Tuning an antibody against the DjlA N-terminal domain-containing protein

The surface this antibody covers is mostly helical, a patch of alanines and larger hydrophobic side chains with polar groups and loops around it. It belongs to the co-chaperone DjlA N-terminal domain-containing protein of Synechococcus elongatus.

Target sequence: MNATQRKLLMQLVIGAAWVDGDLDQPERQYLQTLLERQKLDHDPDLLVLLETPIGLPQLEAWLVTFLQGTSTPTRLAALATIANLLMADGVVNRSEHSLLDEIHSLMAQIPASRDEEEYRQAAPGLVQGLSGLVRRALNGAKHLFQ

Starting antibody Fv: VH: QVQLQESGPGLVKPSETLSLTCTVSGFSINIDDWHWVRQAPGKGLEWLGVIDSRGKTYYNTPFTSRLTISVDTSKNQFSLKLSSVTAADTAVYYCARQEGSYFGHWGQGTLVTVSS VL: EIVLTQSPDFQSVTPKEKVTITCRASQSVVDFLHWYQQKPDQSPKLLIKHASTLESGIPSRFSGSGSGTDFTLTINSLEAEDAATYYCQQPVYTPYTFGQGTKLEIK

Modelled complex:
């Protein structure tokens, strides 16, 4: 993945974290740690996103942009990057099968065609799946910032 | 019922271009990603590259200057050209379909020998 | 580039014995690791996808396990037709790579 794709991926991860409600300070700190691991902790757009929620339409638009700009190799690299980031702290050790099932479910929901309209129709379900992954990781990581 | 079949010359002279075509039947080439993999006699599998229906490609690093993969969606085919071949390019060449993340369908393979 | 290192390179095995083949990735591929079987003069054939899921039509004596960097293919009771070369493969980071292969022969 190039730098633009890595930034868009982190926008999706942080944006997905906002979907079910507010981010508390421990959750923001965890997301900051993920930015540091990706060497994106000084990007002003991502730092604003840690403080400012986004709506579902913007998150869905970012997802469609990512899908339009990528093929299978980049998408698999993105899913593996998310999985590795979320597993790195050992917070998902007992739920590893559940995380992997959700990663595979996300992969299966991506339309096989390269049609923008199909991406738009799939985006709400993909956003919900990504939000579930991110929120599970946030919940599992809470003990790291108590 | 998905089938992949490699075709092309089995003998290529050194310094010339190796050219192969994979014909896909029973499935649309507009879906999934399409790969070339080769195997030198007595050696392991070597990934060459991939193409999708939009023409987007990724090549293995040693081949970036010599390899061209192309797609013809109207014929349900994708092709490989490898320029400036040497004896080291003698191999069985396979085409394969990537289904999600794995190669579920392979061609039967075609031996290409590089010799004078 | 992700290097996949198989062990052993070669094994001569008695029928009915248990065979274990390992694959180690130089960095985590999550569970995106696939196993292929290749018999002499044939195309590779998918055995196991995503580390542990048997492909349809593959005998239950084959099993796979692992995630991250360490993976195992097991043949619980070797049959004569299992004499082949086995490859692990990762599809997550380009260039896609195969292990060097493990050749099994029957004693």
């Amino acid at each position: 993945m190039n730098a633009t794709q890595r930034k868009l991926l982190m926008q999706l991860v942080i944006g997905a974290a906002w979907v079910d409600g507010d981010l508390d300070q421990p959750e923001r700190q965890y997301l900051q740690t993920l930015l540091e691991r990706q060497k994106l902790d000084h990007d002003p757009d991502l730092l604003v996103l840690l403080e400012t929620p986004i709506g579902l339409p913007q998150l869905e638009a970012w997802l469609v942009t990512f899908l339009q700009g990528t093929s299978t190799p980049t998408r698999l690299a993105a899913l593996a990057t998310i999985a590795n980031l979320l597993m790195a702290d050992g917070v998902v050790n007992r739920s590893e099968h559940s995380l992997l099932d959700e990663i595979h479910s996300l992969m299966a929901q991506i339309p096989a065609s390269r049609d923008e309209e199909e991406y738009r129709q799939a985006a709400p379900g993909l956003v919900q799946g990504l939000s579930g992954l991110v929120r599970r990781a946030l919940n599992g990581a809470k003990h790291l910032f108590q | 019922q998905v089938q992949l079949q490699e075709s092309g010359p089995g003998l290529v002279k050194p310094s010339e271009t190796l050219s192969l075509t994979c014909t896909v039947s029973g499935f649309s080439i507009n879906i999934d990603d399409w790969h070339w993999v080769r195997q030198a006699p007595g050696k392991g599998l070597e990934w060459l590259g991939v193409i999708d229906s939009r023409g987007k490609t990724y090549y293995n690093t040693p081949f970036t200057s010599r390899l061209t993969i192309s797609v013809d969606t109207s014929k349900n085919q994708f092709s490989l050209k490898l320029s400036s071949v040497t004896a080291a390019d003698t191999a069985v060449y396979y085409c394969a379909r990537q289904e999600g993340s794995y190669f579920g369908h392979w061609g039967q393979g075609t031996l290409v020998t590089v010799s004078s | 580039e992700i290097v996949l290192t198989q062990s052993p390179d070669f094994q001569s095995v008695t029928p009915k014995e248990k065979v274990t083949i390992t694959c180690r990735a130089s960095q985590s591929v999550v569970d995106f690791l696939h196993w292929y079987q290749q018999k002499p003069d044939q195309s590779p054939k998918l055995l196991i996808k995503h580390a542990s899921t048997l492909e349809s039509g593959i005998p239950s004596r084959f099993s796979g396990s692992g995630s991250g960097t360490d993976f195992t293919l097991t043949i619980n009771s070797l049959e004569a037709e299992d004499a082949a070369t086995y490859y692990c493969q990762q599809p997550v980071y380009t260039p896609y790579t195969f292990g060097q292969g493990t050749k099994l022969e029957i004693k």

Every structure here is computed, and every outcome reflects a model's rating of the interface, not a measurement. Numbering is sequential along each chain. Antibody residues are marked heavy-chain or light-chain, and unmarked residues belong to the target.

1. Problem: What does light-chain S28G/Y93R do to the starting design? Solution: Predicted binding is greatly reduced, and the antibody cannot be placed reliably. In the starting design, light-chain Ser28 hydrogen-bonds to Asn84 and light-chain Tyr93 rests on Ala77 and Ala80. Glycine has no hydroxyl, and charged arginine may suit those alanines poorly.

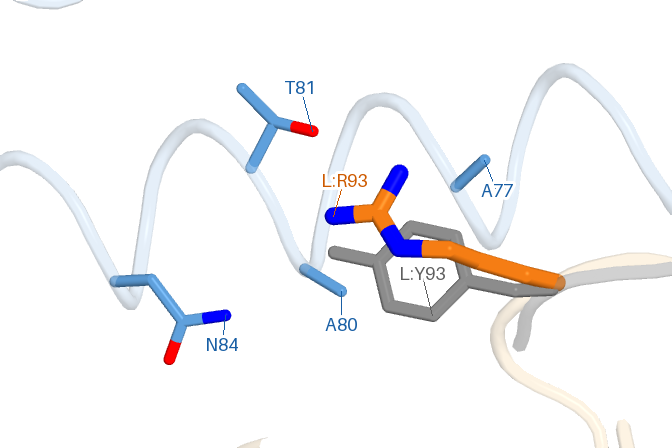
Light-chain Y93R laid onto the earlier pose, with the old side chain gray, the new one orange, and target Ala77, Ala80, Thr81 and Asn84 blue. Throughout, dashed lines are the polar contacts of just the one model drawn; a bond that most other predictions lack is treated as absent in the text.

2. Problem: How does heavy-chain Y58F/light-chain Y96R fare? Solution: It ranks far worse, with no dependable pose. Both original tyrosines lie against Pro73, and heavy-chain Tyr58 also hydrogen-bonds to Thr74. Aromatic rings pair well with proline, so the lost light-chain ring could matter, as could the lost heavy-chain hydroxyl.

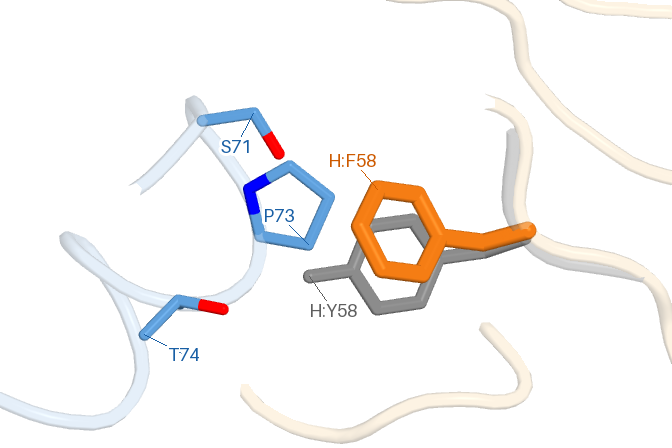
Heavy-chain Y58F on the earlier pose, beside target Ser71, Pro73 and Thr74.

3. Problem: What follows from light-chain V92A/Y93W in CDR-L3? Solution: Predicted binding is improved, and this becomes the best design so far. Light-chain Ala92 gives up valine's packing on Leu76 and Ala80 but keeps the backbone hydrogen bond to Ala77. Light-chain Trp93 covers Ala77 and Ala80 and also reaches Thr81. Heavy-chain Ile31, Asp52 and Gln98 gain contacts with Ala112, Arg114 and Thr72 respectively, while light-chain Phe32 leaves His104. Either swap might let the antibody settle more snugly.

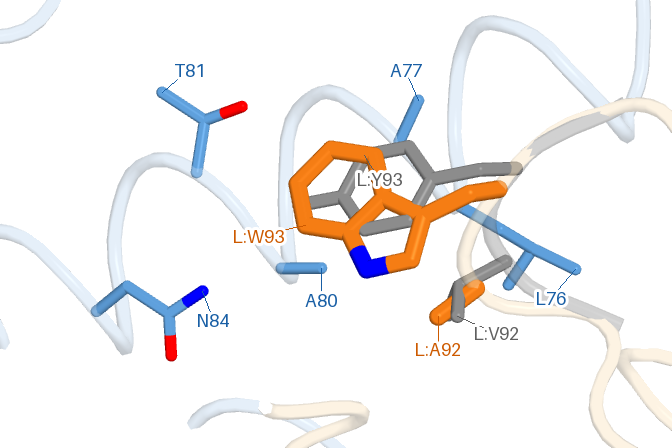
Light-chain V92A/Y93W with target Leu76, Ala77, Ala80 and Thr81.

4. Problem: With that pair carried forward, what does light-chain F32I/W93S do? Solution: The variant ranks far worse, and its placement is uncertain. Light-chain Phe32 had nestled among Leu76, Leu79, Ala80, Ile103 and Met107. Shrinking both it and light-chain Trp93 probably leaves hydrophobic surface uncovered.

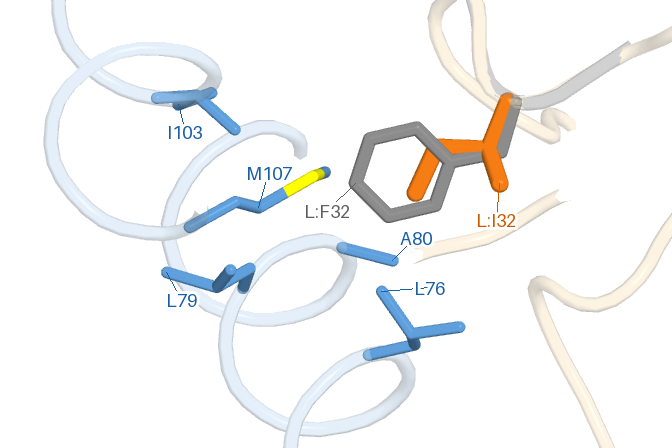
Light-chain F32I on the earlier pose, among target Leu76, Leu79, Ala80, Ile103 and Met107.

5. Problem: What about heavy-chain D52Q/light-chain W93V? Solution: Predicted binding is sharply reduced, and no trustworthy complex emerges. Neutral glutamine cannot reproduce the salt bridge from heavy-chain Asp52 to Arg114, and valine may be too short to span Ala77, Ala80 and Thr81.

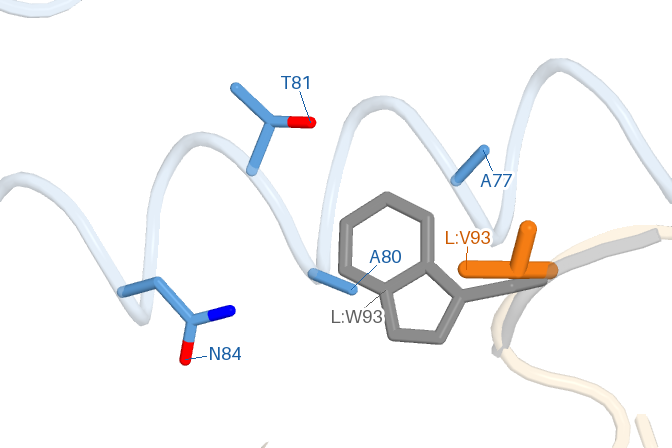
Light-chain W93V on the earlier pose, facing target Ala77, Ala80 and Thr81.

6. Problem: Where does heavy-chain S53W/light-chain S28Y rank? Solution: Far worse, with the pose unresolved. Heavy-chain Ser53 had only grazed Arg114, while light-chain Ser28 bonded to Asn84. One or both sites may lack room for a bulky ring.

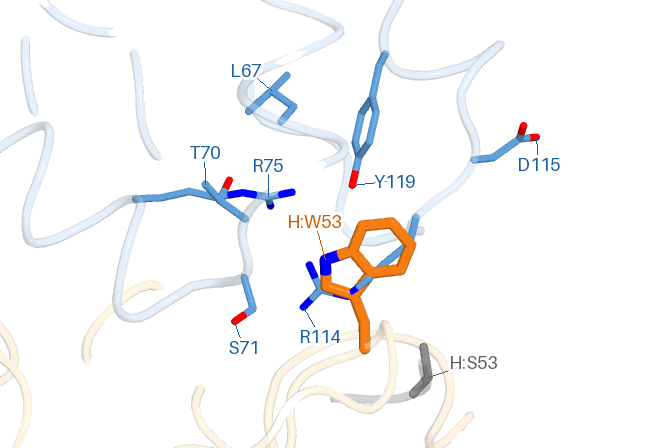
Heavy-chain S53W on the earlier pose, near target Thr70, Ser71, Arg75 and Arg114.

7. Problem: What is the effect of heavy-chain I29V/light-chain A92V? Solution: Predicted binding is reduced. Heavy-chain position 29 has no lasting target contact either way. The restored light-chain valine touches Ala80 in place of the Ala77 backbone bond, and heavy-chain Asp33 and Gln98 lose contacts with Thr72. This suggests that alanine allows a closer fit, though the heavy-chain swap could act indirectly.

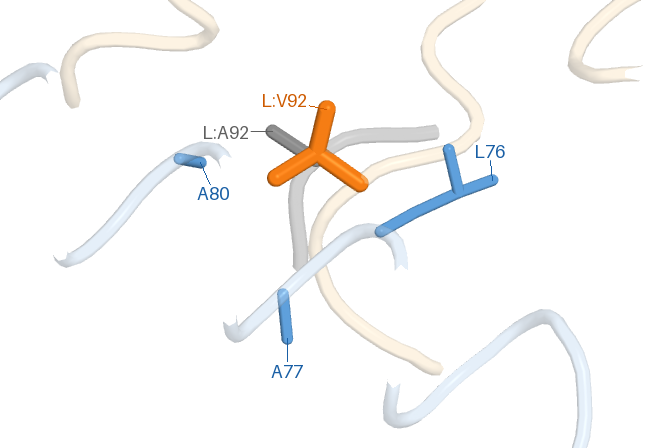
Light-chain A92V with target Leu76, Ala77 and Ala80.

8. Problem: How does heavy-chain D32Y/light-chain F32M compare with the best design so far? Solution: It ranks far worse. Heavy-chain Tyr32 gains packing and a backbone hydrogen bond with Ala112. Light-chain Met32 keeps Leu76, Leu79 and Ala80 but misses Ile103 and Met107, hinting that a flexible chain fills this patch less well than a broad ring.

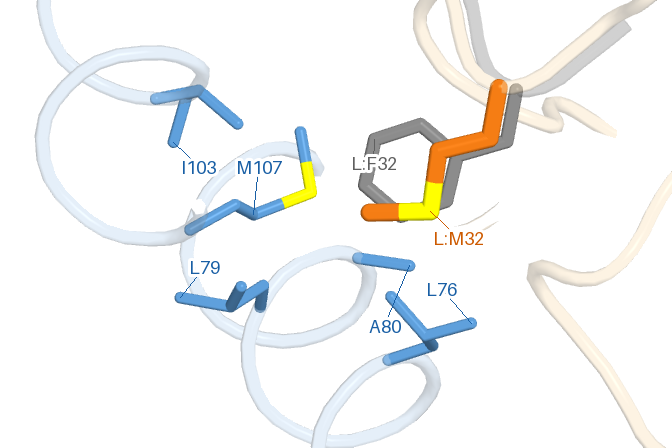
Light-chain F32M with target Leu76, Leu79, Ala80, Ile103 and Met107.

9. Problem: What happens with heavy-chain R54L/light-chain S28E? Solution: The design ranks worse. Heavy-chain Leu54 touches Thr70 and Arg114 but lacks arginine's hydrogen bonds to the Gln68 and Thr70 backbone, and heavy-chain Asp33 loses its salt bridge to Arg114. Light-chain Glu28 trades the Asn84 hydrogen bond for packing and a salt bridge to Arg94. Neither that bridge nor removing a like charge near Arg114 seems to compensate.

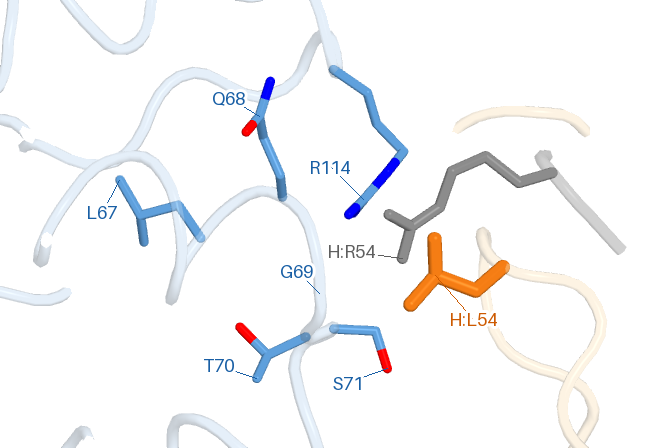
Heavy-chain R54L with target Gln68, Thr70 and Arg114.

10. Problem: And heavy-chain Q98D/light-chain V30A? Solution: Predicted binding is greatly reduced, leaving no credible pose. Heavy-chain Gln98 had leaned on Thr72, and light-chain Val30 on Ala80 and Ala83. Both replacements are shorter and may leave gaps, and aspartate's charge could be costly to bury.

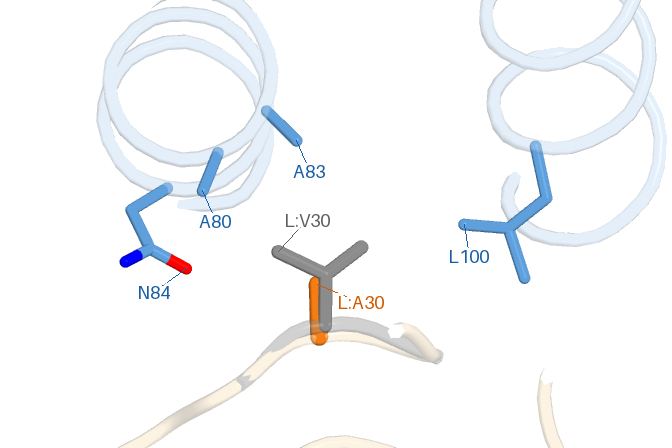
Light-chain V30A on the earlier pose, by target Ala80, Ala83, Asn84 and Leu100.

11. Problem: What comes of heavy-chain Y58F/S101K? Solution: This pair ranks far worse and cannot be positioned with confidence. The hydroxyl that bonds to Thr74 is again removed, and a long, charged lysine replaces heavy-chain Ser101 against hydrophobic Leu76. Either could be responsible.

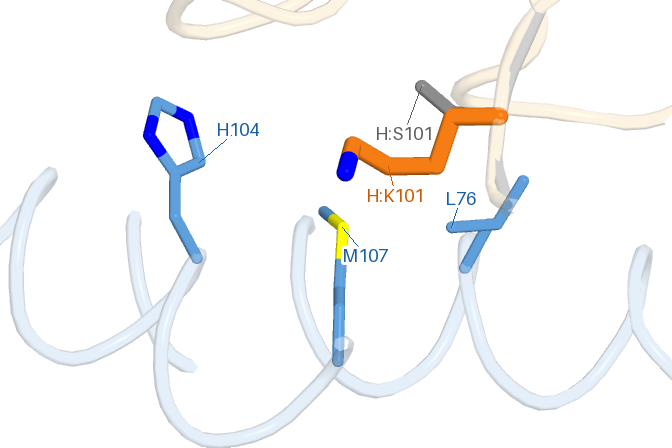
Heavy-chain S101K on the earlier pose, near target Leu76, His104 and Met107.

12. Problem: How does the interface respond to heavy-chain Y58Q/light-chain D31L? Solution: Predicted binding is much reduced, and the antibody shifts. Heavy-chain Tyr58 had engaged Pro73 and Thr74, while light-chain Asp31 touched Leu100 and hydrogen-bonded to His104. Neither replacement holds a stable contact, so one or both originals probably help set the orientation.

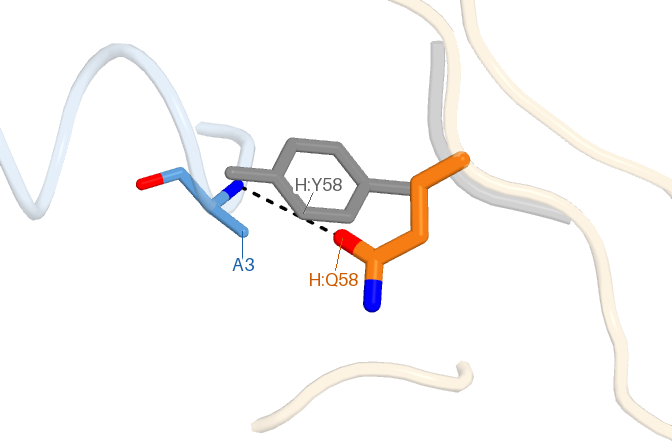
Heavy-chain Y58Q with target Ala3, the old binder laid onto the new pose.

13. Problem: What does heavy-chain R54T/S101F bring? Solution: It ranks far worse, with no clear binding arrangement. Threonine is probably too short to reach the Gln68 and Thr70 backbone. Phenylalanine matches Leu76 chemically but may not fit where serine sat.

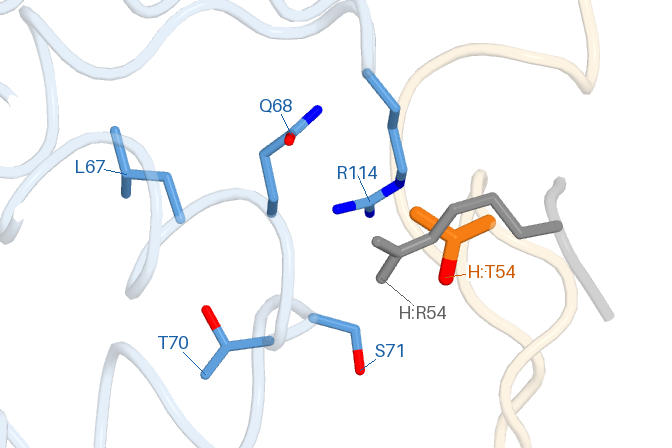
Heavy-chain R54T on the earlier pose, beside target Gln68, Thr70 and Arg114.

14. Problem: How does heavy-chain S101N/light-chain S28G perform? Solution: Predicted binding is strongly reduced. Heavy-chain Asn101 still meets Leu76, but light-chain Gly28 loses the Asn84 hydrogen bond and light-chain Phe32 slips off Ala80. These modest changes do not fully explain so large a drop.

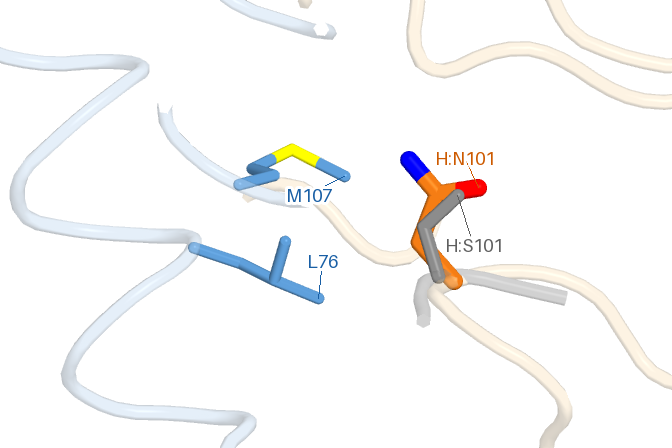
Heavy-chain S101N with target Leu76 and Met107.

15. Problem: What results from heavy-chain K56Q/light-chain V30T? Solution: The variant ranks far worse, and its pose is doubtful. Heavy-chain Lys56 had merely brushed Gly69, Thr70 and Ser71. Threonine's hydroxyl, facing nonpolar Ala80 and Ala83, is the likelier cause, although this trial does not isolate it.

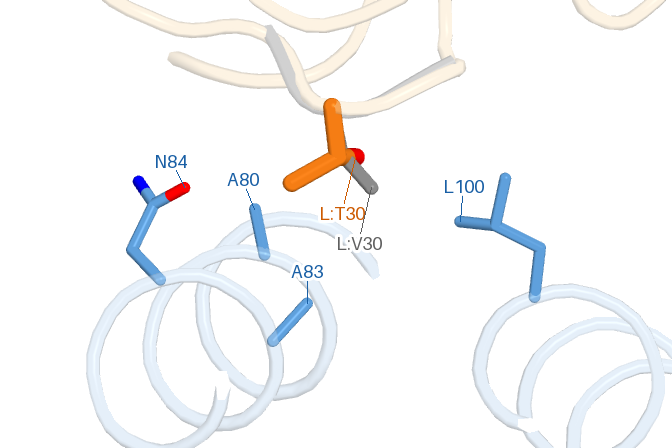
Light-chain V30T on the earlier pose, by target Ala80, Ala83, Asn84 and Leu100.

16. Problem: Where does heavy-chain N30F/Q98H land? Solution: It ranks worse. Heavy-chain Asn30 had skimmed Ala112, and phenylalanine there finds no steady partner. Heavy-chain His98 only grazes Thr72, where glutamine had packed, and heavy-chain Asp33 loses its Arg114 salt bridge and its bond to the Thr72 backbone. New contacts elsewhere with Arg114, Leu100 and His104 apparently fall short of making up for this.

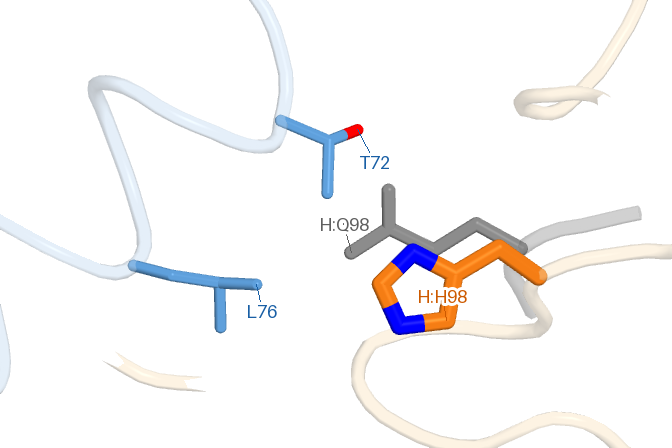
Heavy-chain Q98H with target Thr72 and Leu76.

17. Problem: What does heavy-chain K56E/light-chain W93Y do? Solution: Predicted binding is improved, and both swaps are kept. Light-chain Tyr93 still covers Ala77 and Ala80 and hydrogen-bonds to the side chain and backbone of Thr81. Light-chain Ser28 adds a backbone bond to Asn84, while light-chain Pro91 leaves Leu76. Heavy-chain Glu56 makes no regular contact where lysine had brushed the target. The new hydrogen bonds are a plausible cause, but the charge reversal may contribute at longer range.

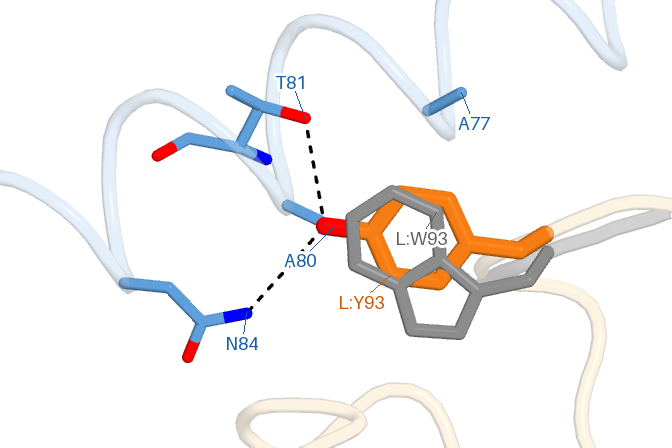
Light-chain W93Y with target Ala77, Ala80, Thr81 and Asn84.

The trial 17 design is the overall best and ranks far better than the start. With light-chain Tyr93 restored, its only net swaps are heavy-chain K56E/light-chain V92A. That tyrosine lacks the Thr81 bonds in the starting design, which suggests that its contacts depend on its surroundings.

Final design: VH: QVQLQESGPGLVKPSETLSLTCTVSGFSINIDDWHWVRQAPGKGLEWLGVIDSRGETYYNTPFTSRLTISVDTSKNQFSLKLSSVTAADTAVYYCARQEGSYFGHWGQGTLVTVSS VL: EIVLTQSPDFQSVTPKEKVTITCRASQSVVDFLHWYQQKPDQSPKLLIKHASTLESGIPSRFSGSGSGTDFTLTINSLEAEDAATYYCQQPAYTPYTFGQGTKLEIK

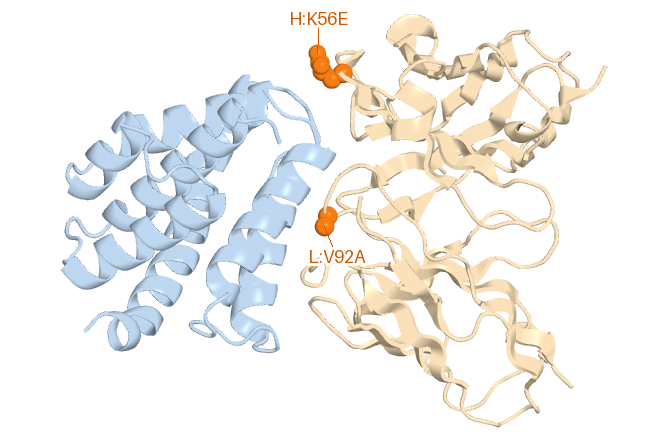
The whole final complex, with the target pale blue, the binder pale orange and the side chains that differ from the start as orange spheres.

What does this target want from a binder? On its hydrophobic helices, the predictions favor light-chain Phe32 spanning Leu76, Leu79, Ala80, Ile103 and Met107, nonpolar light-chain Val30 on Ala80 and Ala83, and small light-chain Ala92 beside an aromatic light-chain residue 93. Around that core they favor hydrogen bonds from light-chain Ser28 to Asn84, light-chain Asp31 to His104, light-chain Tyr93 to Thr81, heavy-chain Tyr58 to Thr74, and heavy-chain Arg54 to the target backbone. Acidic heavy-chain Asp33 serves both Thr72 and Arg114.

The predictions disfavor variants that strip away the light-chain rings, remove those polar partners, enlarge heavy-chain Ser101, replace heavy-chain Gln98, or put polar or charged groups against the alanines. Because every trial pairs two swaps, each preference for a single position remains an inference.